# Nanobody substitutions against a bacterial NUDIX hydrolase

Target, a bacterial NUDIX hydrolase: MQPKWLDWAQKLQAIAQNGLAFTENPFDVERFEKISQIAAEIIATHTDTEPSFISDLFAGDVGYATPKIDVRGAVFRDNKILLVQEKFDGLWTLPGGWADIGESPSEAVTKEVFEESGYKTRAVKLLAVYDRIKQGHPPFPYHLYKLFFLCEITGGTPTTSLETDAVEFFAEDEIPELSFDRVLPQQIKRLFTHYRHPDLPTDFD

Starting nanobody (VHH): QLQLVESGGGLVQAGGSMRLSCAASRNIANYYMGWHRQAPGKQRELVAKIAMSSTTYADSVKGRFTISRDNTKNTVYLQMNSLKVEDTAVYYCAARPISNLLTYWGQGTQVTVSS

Predicted structure:
């Protein structure tokens, strides 16, 4: 569970953002902008961050406030799972990212797997849908739903990219240091369980 | 495209201090920021990264280096204290969007620590 101050700030920002998306009344605009500033100040105070940094982050998301969609591809071969190494910090993660407007979930995940690993795949099963807040990831100002797809290789070759330093398959007992912002060890373990038990229904919380 | 320009490098005596700056061409609110370094003949390595309030340091610099950012100037800093000869390297600023893995790099600034 996330801290109450983050929950309150996220909710206040969502209310303000929704108000700004639908009102033309200049007094209501001022009220919602003040609410958004308060949400930013709450986060900034609890993170030793400048309020303007958080306000700038919020300004990048306009329109009706909804959770962002993160898609992750689980690609298995020889009882090993595909991971990619981030250039930024050298940590490992499942290939994936935020879905873009105009993409179905399966299009988003297969695109991310190809771009980050070089493997062409087909999404064949939705394994899990998790609320990021309930999974125990580090605090993050945006609310995300995380969609995990089983993806089967149809072609391509392992290729590093502008985004990744390495592409490798790991056994369940050899999982390297993970980027906890993006994937957690218990999520990897659960994906292997789905791999071994293909009749399991999709997880959700 | 996001552009990153490092400054503040140069020659310094062992035991000394130096502050590096990284100016971004636009708002960096949607980016995680970091510093890497590459010594002659070696692989580039992460020195420090900063997310919202969380900072991470390589073991070799922990306690001596501090990363920070200034939103009003779109600038990230690396304060380097108690410098050692082995800190000699080209230092690169790095930025990664919160939404994907694409990393932007600066051109680098040389730091030379003499004994």
């Amino acid at each position: 569970m996330q801290p109450k101050w983050l929950d309150w700030a996220q909710k206040l920002q969502a209310i303000a953002q929704n108000g700004l998306a639908f009102t033309e009344n200049p007094f209501d605009v001022e009220r919602f902008e003040k609410i958004s500033q308060i949400a930013a100040e709450i986060i900034a105070t609890h993170t030793d961050t400048e309020p303007s940094f958080i306000s700038d982050l919020f300004a990048g998301d306009v329109g009706y406030a909804t959770p962002k969609i993160d898609v992750r591809g689980a690609v298995f071969r020889d009882n090993k799972i595909l991971l990619v190494q981030e250039k930024f910090d050298g940590l490992w993660t499942l290939p994936g990212g935020w879905a873009d407007i105009g993409e179905s979930p399966s299009e988003a995940v297969t695109k991310e797997v190809f771009e980050e690993s070089g493997y062409k795949t087909r999404a064949v099963k939705l394994l899990a849908v998790y609320d990021r807040i309930k999974q125990g990831h580090p605090p993050f100002p945006y609310h995300l739903y995380k969609l995990f797809f089983l993806c089967e290789i149809t072609g391509g070759t392992p290729t590093t990219s502008l985004e990744t330093d390495a592409v490798e398959f790991f056994a369940e007992d050899e999982i390297p240091e993970l980027s906890f912002d993006r994937v957690l060890p218990q999520q990897i373990k659960r994906l292997f369980t789905h791999y071994r038990h293909p009749d399991l229904p999709t997880d959700f919380d | 495209q996001l552009q990153l320009v490092e400054s503040g490098g140069g020659l310094v005596q062992a035991g000394g201090s130096m502050r590096l700056s990284c100016a971004a061409s636009r708002n960096i609110a949607n980016y995680y920021m970091g510093w890497h370094r590459q010594a002659p003949g070696k692989q580039r390595e992460l020195v420090a990264k900063i997310a919202m309030s969380s900072t991470t340091y390589a073991d070799s610099v922990k306690g001596r280096f501090t990363i920070s950012r200034d939103n009003t100037k779109n600038t990230v800093y690396l304060q380097m204290n108690s410098l050692k000869v082995e800190d000699t390297a080209v230092y690169y600023c790095a930025a990664r969007p919160i939404s994907n893995l694409l990393t932007y790099w600066g051109q680098g600034t040389q730091v030379t620590v003499s004994s």

The site centres on target F88, which binder Y32, K49, A94, R96 and T103 surround. CDR3 also reaches the target's aromatic W98, F140 and Y142 and its acidic E86, E116 and E163, while CDR1 and CDR2 meet a target helix carrying F53, I54 and D56. Numbering runs sequentially along each chain and follows no antibody scheme.

All structures and binding effects here are computed predictions, not measurements. Each mutant is compared with the reference, the best design up to that point.

## 1. K49E, R96K

Following K49E and R96K, the nanobody is predicted to bind more weakly. In the reference, binder K49 and R96 form salt bridges with target D89 and E86, respectively. The mutant cannot be placed reliably. Repulsion between the new glutamate and target D89 is plausible, but neither substitution is tested alone.

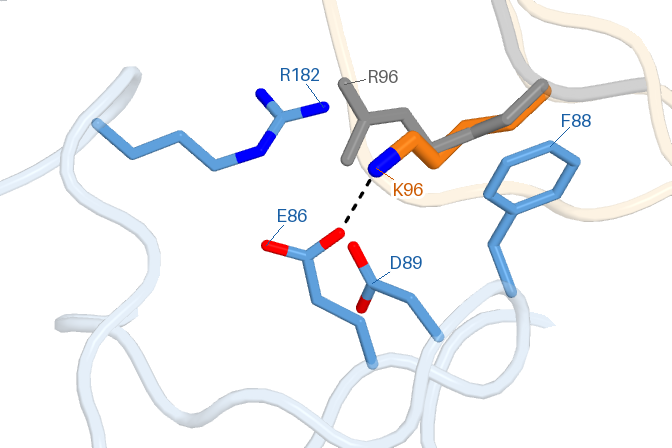
R96K, with the old side chain in gray, the new one in orange, and target E86, F88, D89 and R182 in blue. Only one of the repeated predictions is pictured each time, with dashes for its possible hydrogen bonds; the text counts only contacts that most of the models share.

## 2. R96Y, L101I, T103S

Against the reference, R96Y, L101I and T103S greatly lower predicted affinity. No dependable binding geometry emerges. Tyrosine cannot replace the arginine's salt bridge to target E86, and the other substitutions may disturb packing near target E116 and F88.

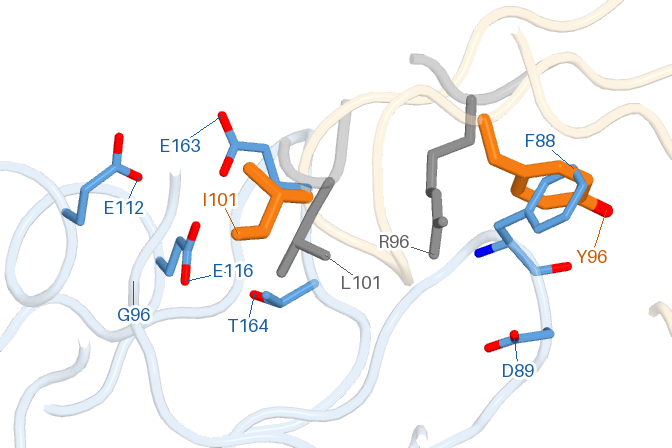
L101I and R96Y, overlaid on the reference pose, with target F88, D89, E116 and E163.

## 3. A95M, L101F

Given A95M and L101F, modelled binding drops sharply. Binder A95 only grazes target F88, while L101 lies among target E86, E116, E163 and R182. A phenyl ring may suit that charged pocket poorly, although the mutant's placement is too uncertain to tell.

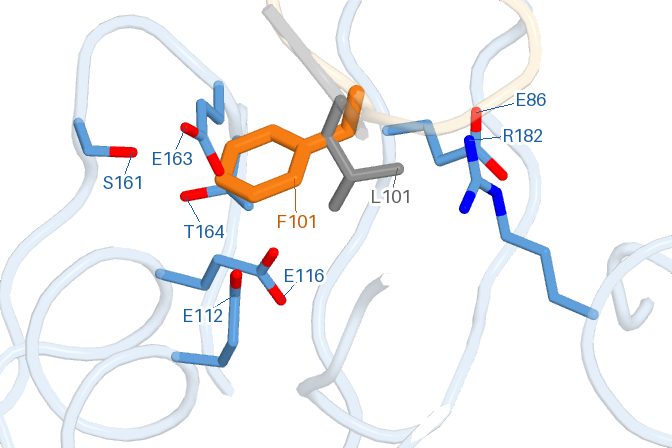
L101F, overlaid on the reference pose, with target E86, E116, E163 and R182.

## 4. N27D, Y32W

The computed result for N27D and Y32W is much weaker binding. Binder N27 hydrogen-bonds to target D56, so aspartate there would bring two negative charges together. Tryptophan might also crowd target F88. Both are inferences, since the mutant yields no trustworthy complex.

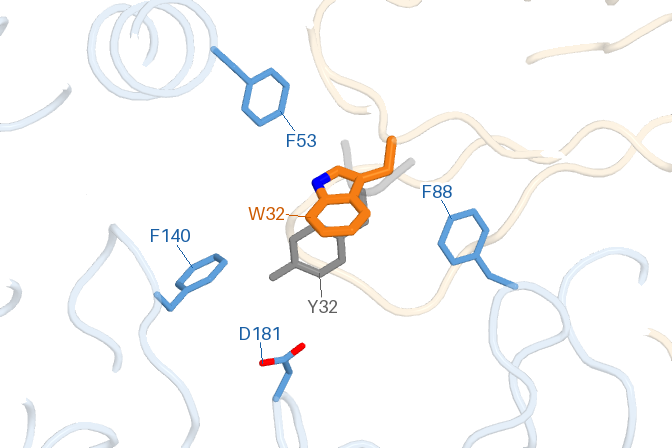
Y32W with target F53, F88, F140 and D181.

## 5. Y32D

For the Y32D mutant, predicted binding strength grows. Aspartate packs against target F88, as tyrosine does. Elsewhere, binder R96 gains packing on target E86 and a salt bridge to target D89, while binder S53 loses contact with target T47. The benefit may therefore be indirect, as the contacts at position 32 do not explain it. This mutant becomes the reference.

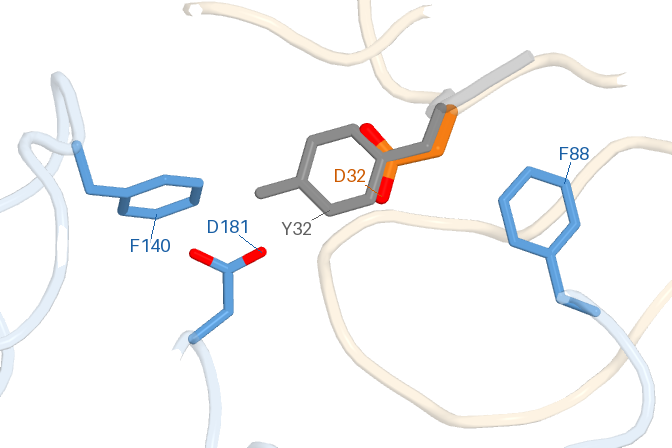
Y32D with target F88, F140 and D181.

## 6. L101S, L102K

With L101S and L102K, predicted binding is enhanced. Binder L101 is a nonpolar side chain among three target glutamates, and serine trades much of its packing for a hydrogen bond to target E86. Binder K102 loses the leucine's contact with target L162 but brings a positive charge beside target E163. Polar groups probably suit this acidic patch better, though the credit cannot be divided. Both substitutions carry forward.

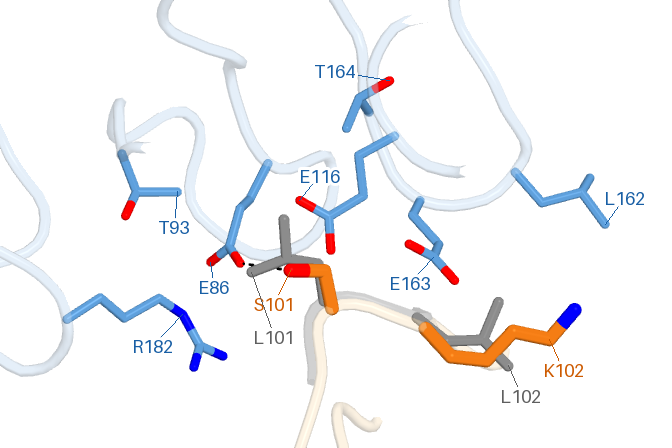
L101S and L102K with target E86, E116, L162 and E163.

## 7. G34K

Following G34K, the nanobody is expected to bind far more weakly. Binder G34 sits at the edge of contact with target F88, and the mutant finds no convincing placement. There is probably too little room here for a long side chain.

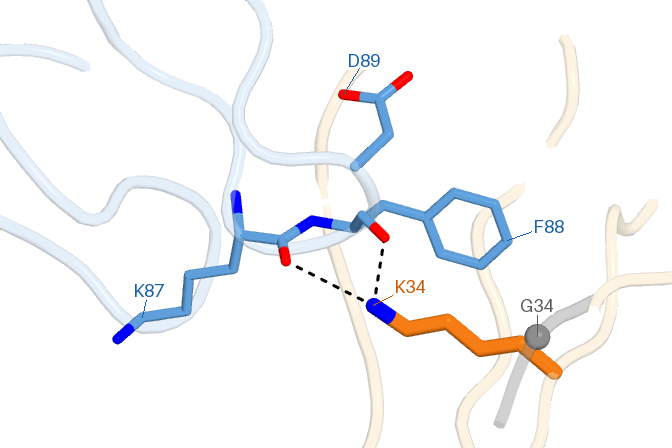
G34K with target K87, F88 and D89.

## 8. D32Y, A51W, S53G

Relative to the reference, D32Y, A51W and S53G raise predicted affinity. Binder A51 has no steady target contact, whereas W51 lies against target F53, L57 and F140, plausibly covering an unused hydrophobic patch. The backbone hydrogen bond to target T49 passes from binder M52 to G53. Restoring binder Y32 keeps the contact with target F88 and removes a negative charge near target D181. No substitution is isolated here, and all three enter the reference.

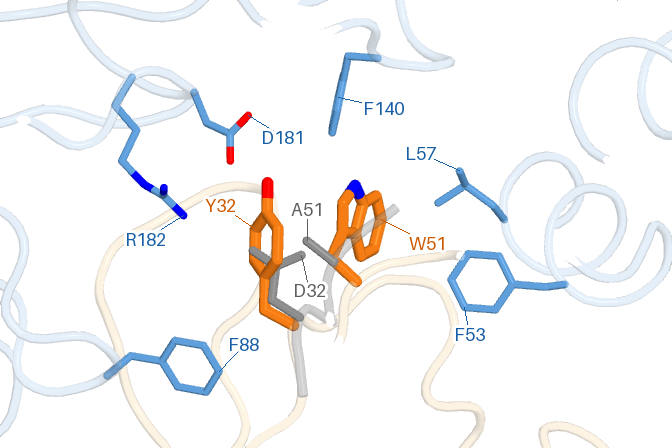
D32Y and A51W with target F53, L57, F88, F140 and D181.

## 9. Y32W, K102H

Given Y32W and K102H, predicted binding drops. Binder W32 still contacts target F88, and H102 hydrogen-bonds to target E163. However, histidine is mostly uncharged at neutral pH, and binder S101 loses its hydrogen bond to target E86. A poorer match to the acidic patch may contribute.

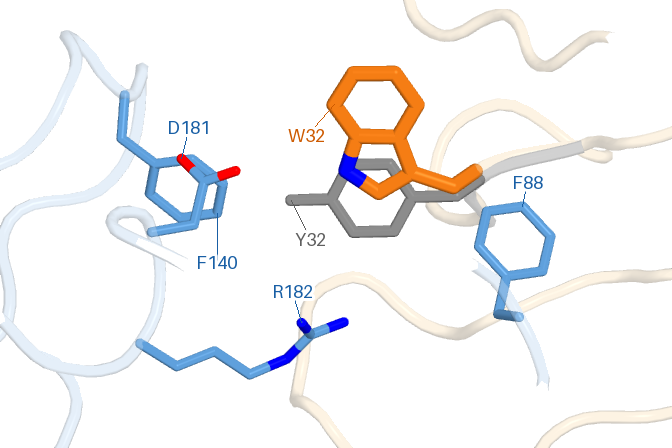
Y32W with target F88, F140, D181 and R182.

## 10. R96Y, S99F

Much weaker binding is computed for R96Y and S99F. In the reference, binder R96 pairs with target E86, and binder S99 shares a backbone-to-backbone hydrogen bond with target W98. Lost charge and added bulk could each hurt, but the mutant's geometry is unresolved.

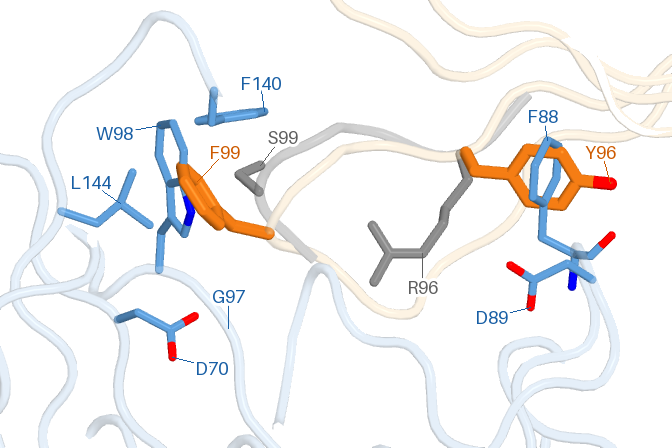
S99F and R96Y, overlaid on the reference pose, with target F88, D89, W98 and F140.

## 11. R96K, I98L, S99T

For the R96K, I98L and S99T mutant, modelled binding strength shrinks greatly. Binder K96 forms salt bridges with target E86 and E163, and T99 keeps the backbone bond. Yet binder L98 lacks the isoleucine's contact with target W98, and binder S101 loses its bond to target E86. Since other hydrogen bonds appear, the contacts only partly explain so large a fall.

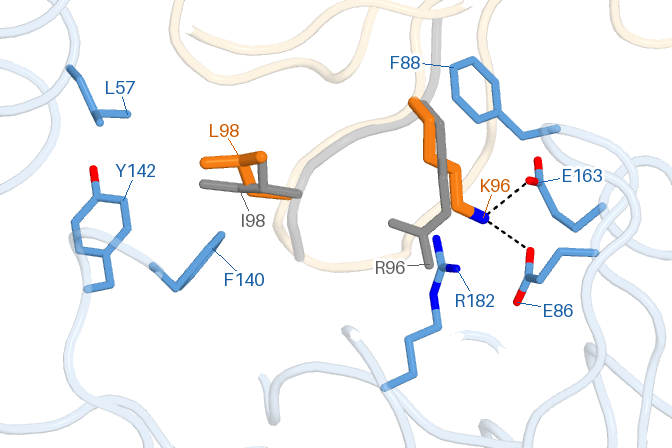
R96K and I98L with target E86, F88, F140, Y142 and E163.

## 12. I98Y

With I98Y, predicted binding is diminished. Tyrosine keeps the contacts with target W98, F140 and Y142, reaches target L57 and adds a backbone hydrogen bond to target R182. Meanwhile, binder W51 loses target L57, which suggests that the two large rings compete for space.

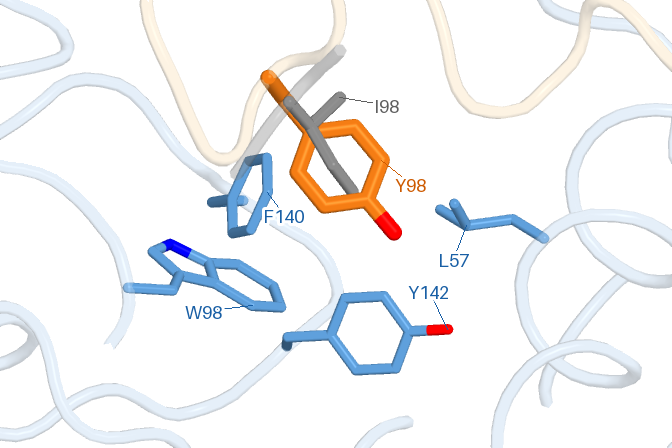
I98Y with target L57, W98, F140 and Y142.

## 13. A29G, M33L, I98V

Following A29G, M33L and I98V, the nanobody is predicted to bind more weakly. Glycine gives up most of the alanine's packing against target F53, D56 and L57, and valine no longer reaches target Y142. Binder position 33 only brushes target F88 either way. Reduced packing at the two shortened side chains is a likely cause.

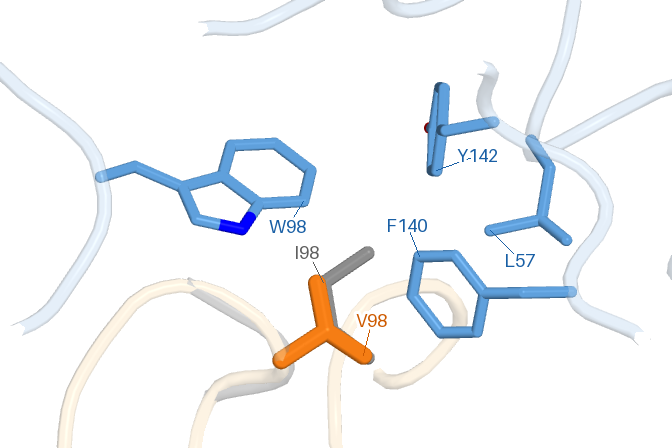
I98V with target L57, W98, F140 and Y142.

## 14. M33D, G34W, M52Y

Against the reference, M33D, G34W and M52Y lower computed affinity steeply. Binder M52 normally nestles among target T47, T49, F53, I54 and P141, where a rigid ring may fit less well. Tryptophan at binder position 34 may crowd target F88, as suspected for lysine. Without a reliable complex, the cause remains open.

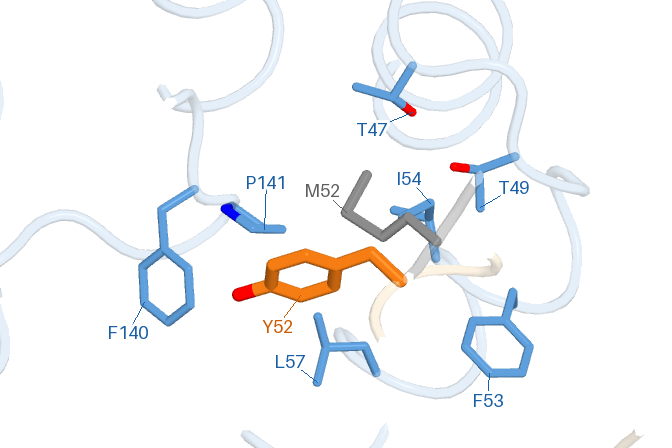
M52Y with target T47, T49, F53, I54 and P141.

## 15. A29K, S99I, S101N

Given A29K, S99I and S101N, expected binding drops sharply. Binder K29 hydrogen-bonds to the backbone of target D56 but loses target F53, and binder N27 lets go of target D56. Binder I99 retains the contacts with target W98, while N101 bonds to target E116 but, unlike serine, not to E86. The larger residues at 29 and 101 may disrupt a close fit.

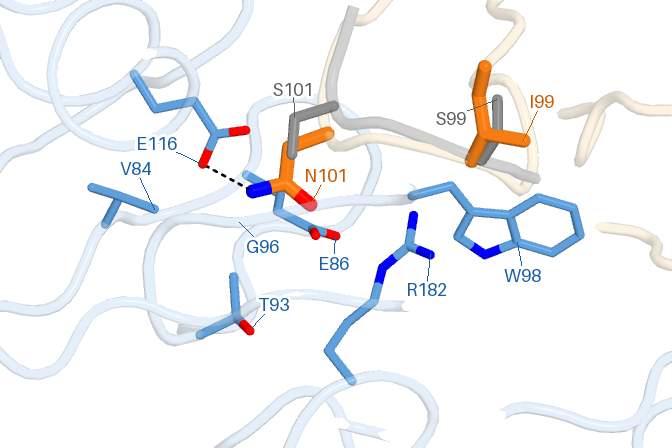
S101N and S99I with target E86, W98, E116 and R182.

## 16. N27S, M33D, S101N

The computed result for N27S, M33D and S101N is weaker binding. Binder S27 loses the hydrogen bond to target D56, N101 exchanges a bond to target E86 for one to R182, and D33 stays marginal to the interface. Binder G53 also loses its bond to target T49. These losses may outweigh new bonds to target D181 and R182.

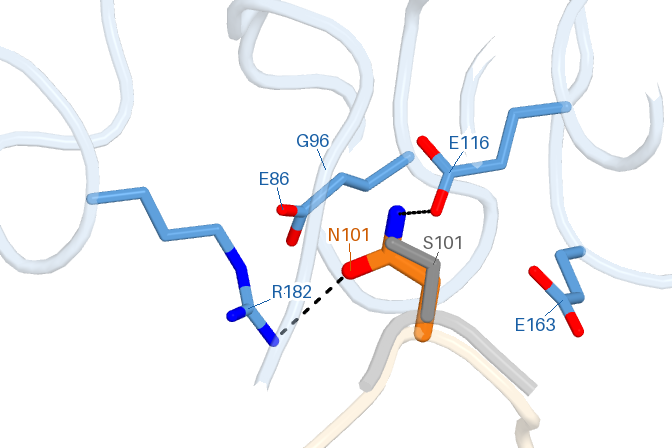
S101N with target E86, E116, E163 and R182.

## The best design

Mutant 8 ranks highest, with far stronger predicted binding than the start and a confidently modelled interface. It carries A51W, S53G, L101S and L102K, with position 32 back at tyrosine.

Final sequence: QLQLVESGGGLVQAGGSMRLSCAASRNIANYYMGWHRQAPGKQRELVAKIWMGSTTYADSVKGRFTISRDNTKNTVYLQMNSLKVEDTAVYYCAARPISNSKTYWGQGTQVTVSS

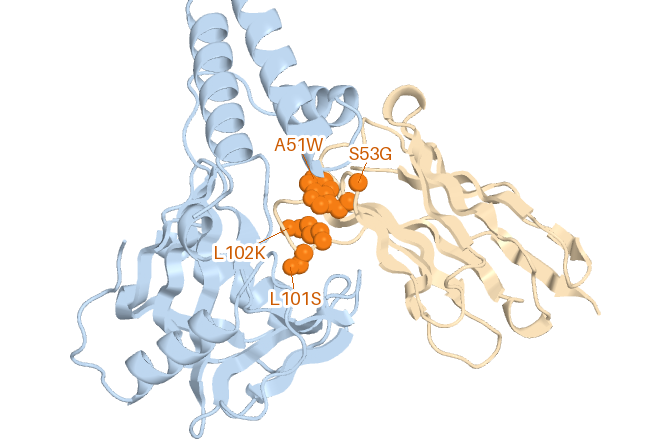
The final complex, with the target in pale blue, the binder in pale orange and side chains that differ from the start as orange spheres.

## What this target wants

The predictions favor enclosing target F88, with binder K49 and R96 supplying positive charges for the neighbouring target D89 and E86. Binder position 34 is best left as glycine, while position 32 accepts tyrosine or aspartate.

On the target's hydrophobic surface, they favor an aromatic W51, a flexible M52, a small A29 and a branched I98 in the binder. Binder N27 and the backbones of G53 and S99 add hydrogen bonds around it. At the target's glutamate cluster, they favor a small hydroxyl at binder position 101 together with a positive charge at 102.

The clearest things to avoid in the binder are lysine at 34 and tyrosine at 98, each tested alone. Replacing R96, making 27 or 49 acidic, putting tryptophan at 32 and enlarging S101 also look unfavorable, though that evidence comes only from combined substitutions.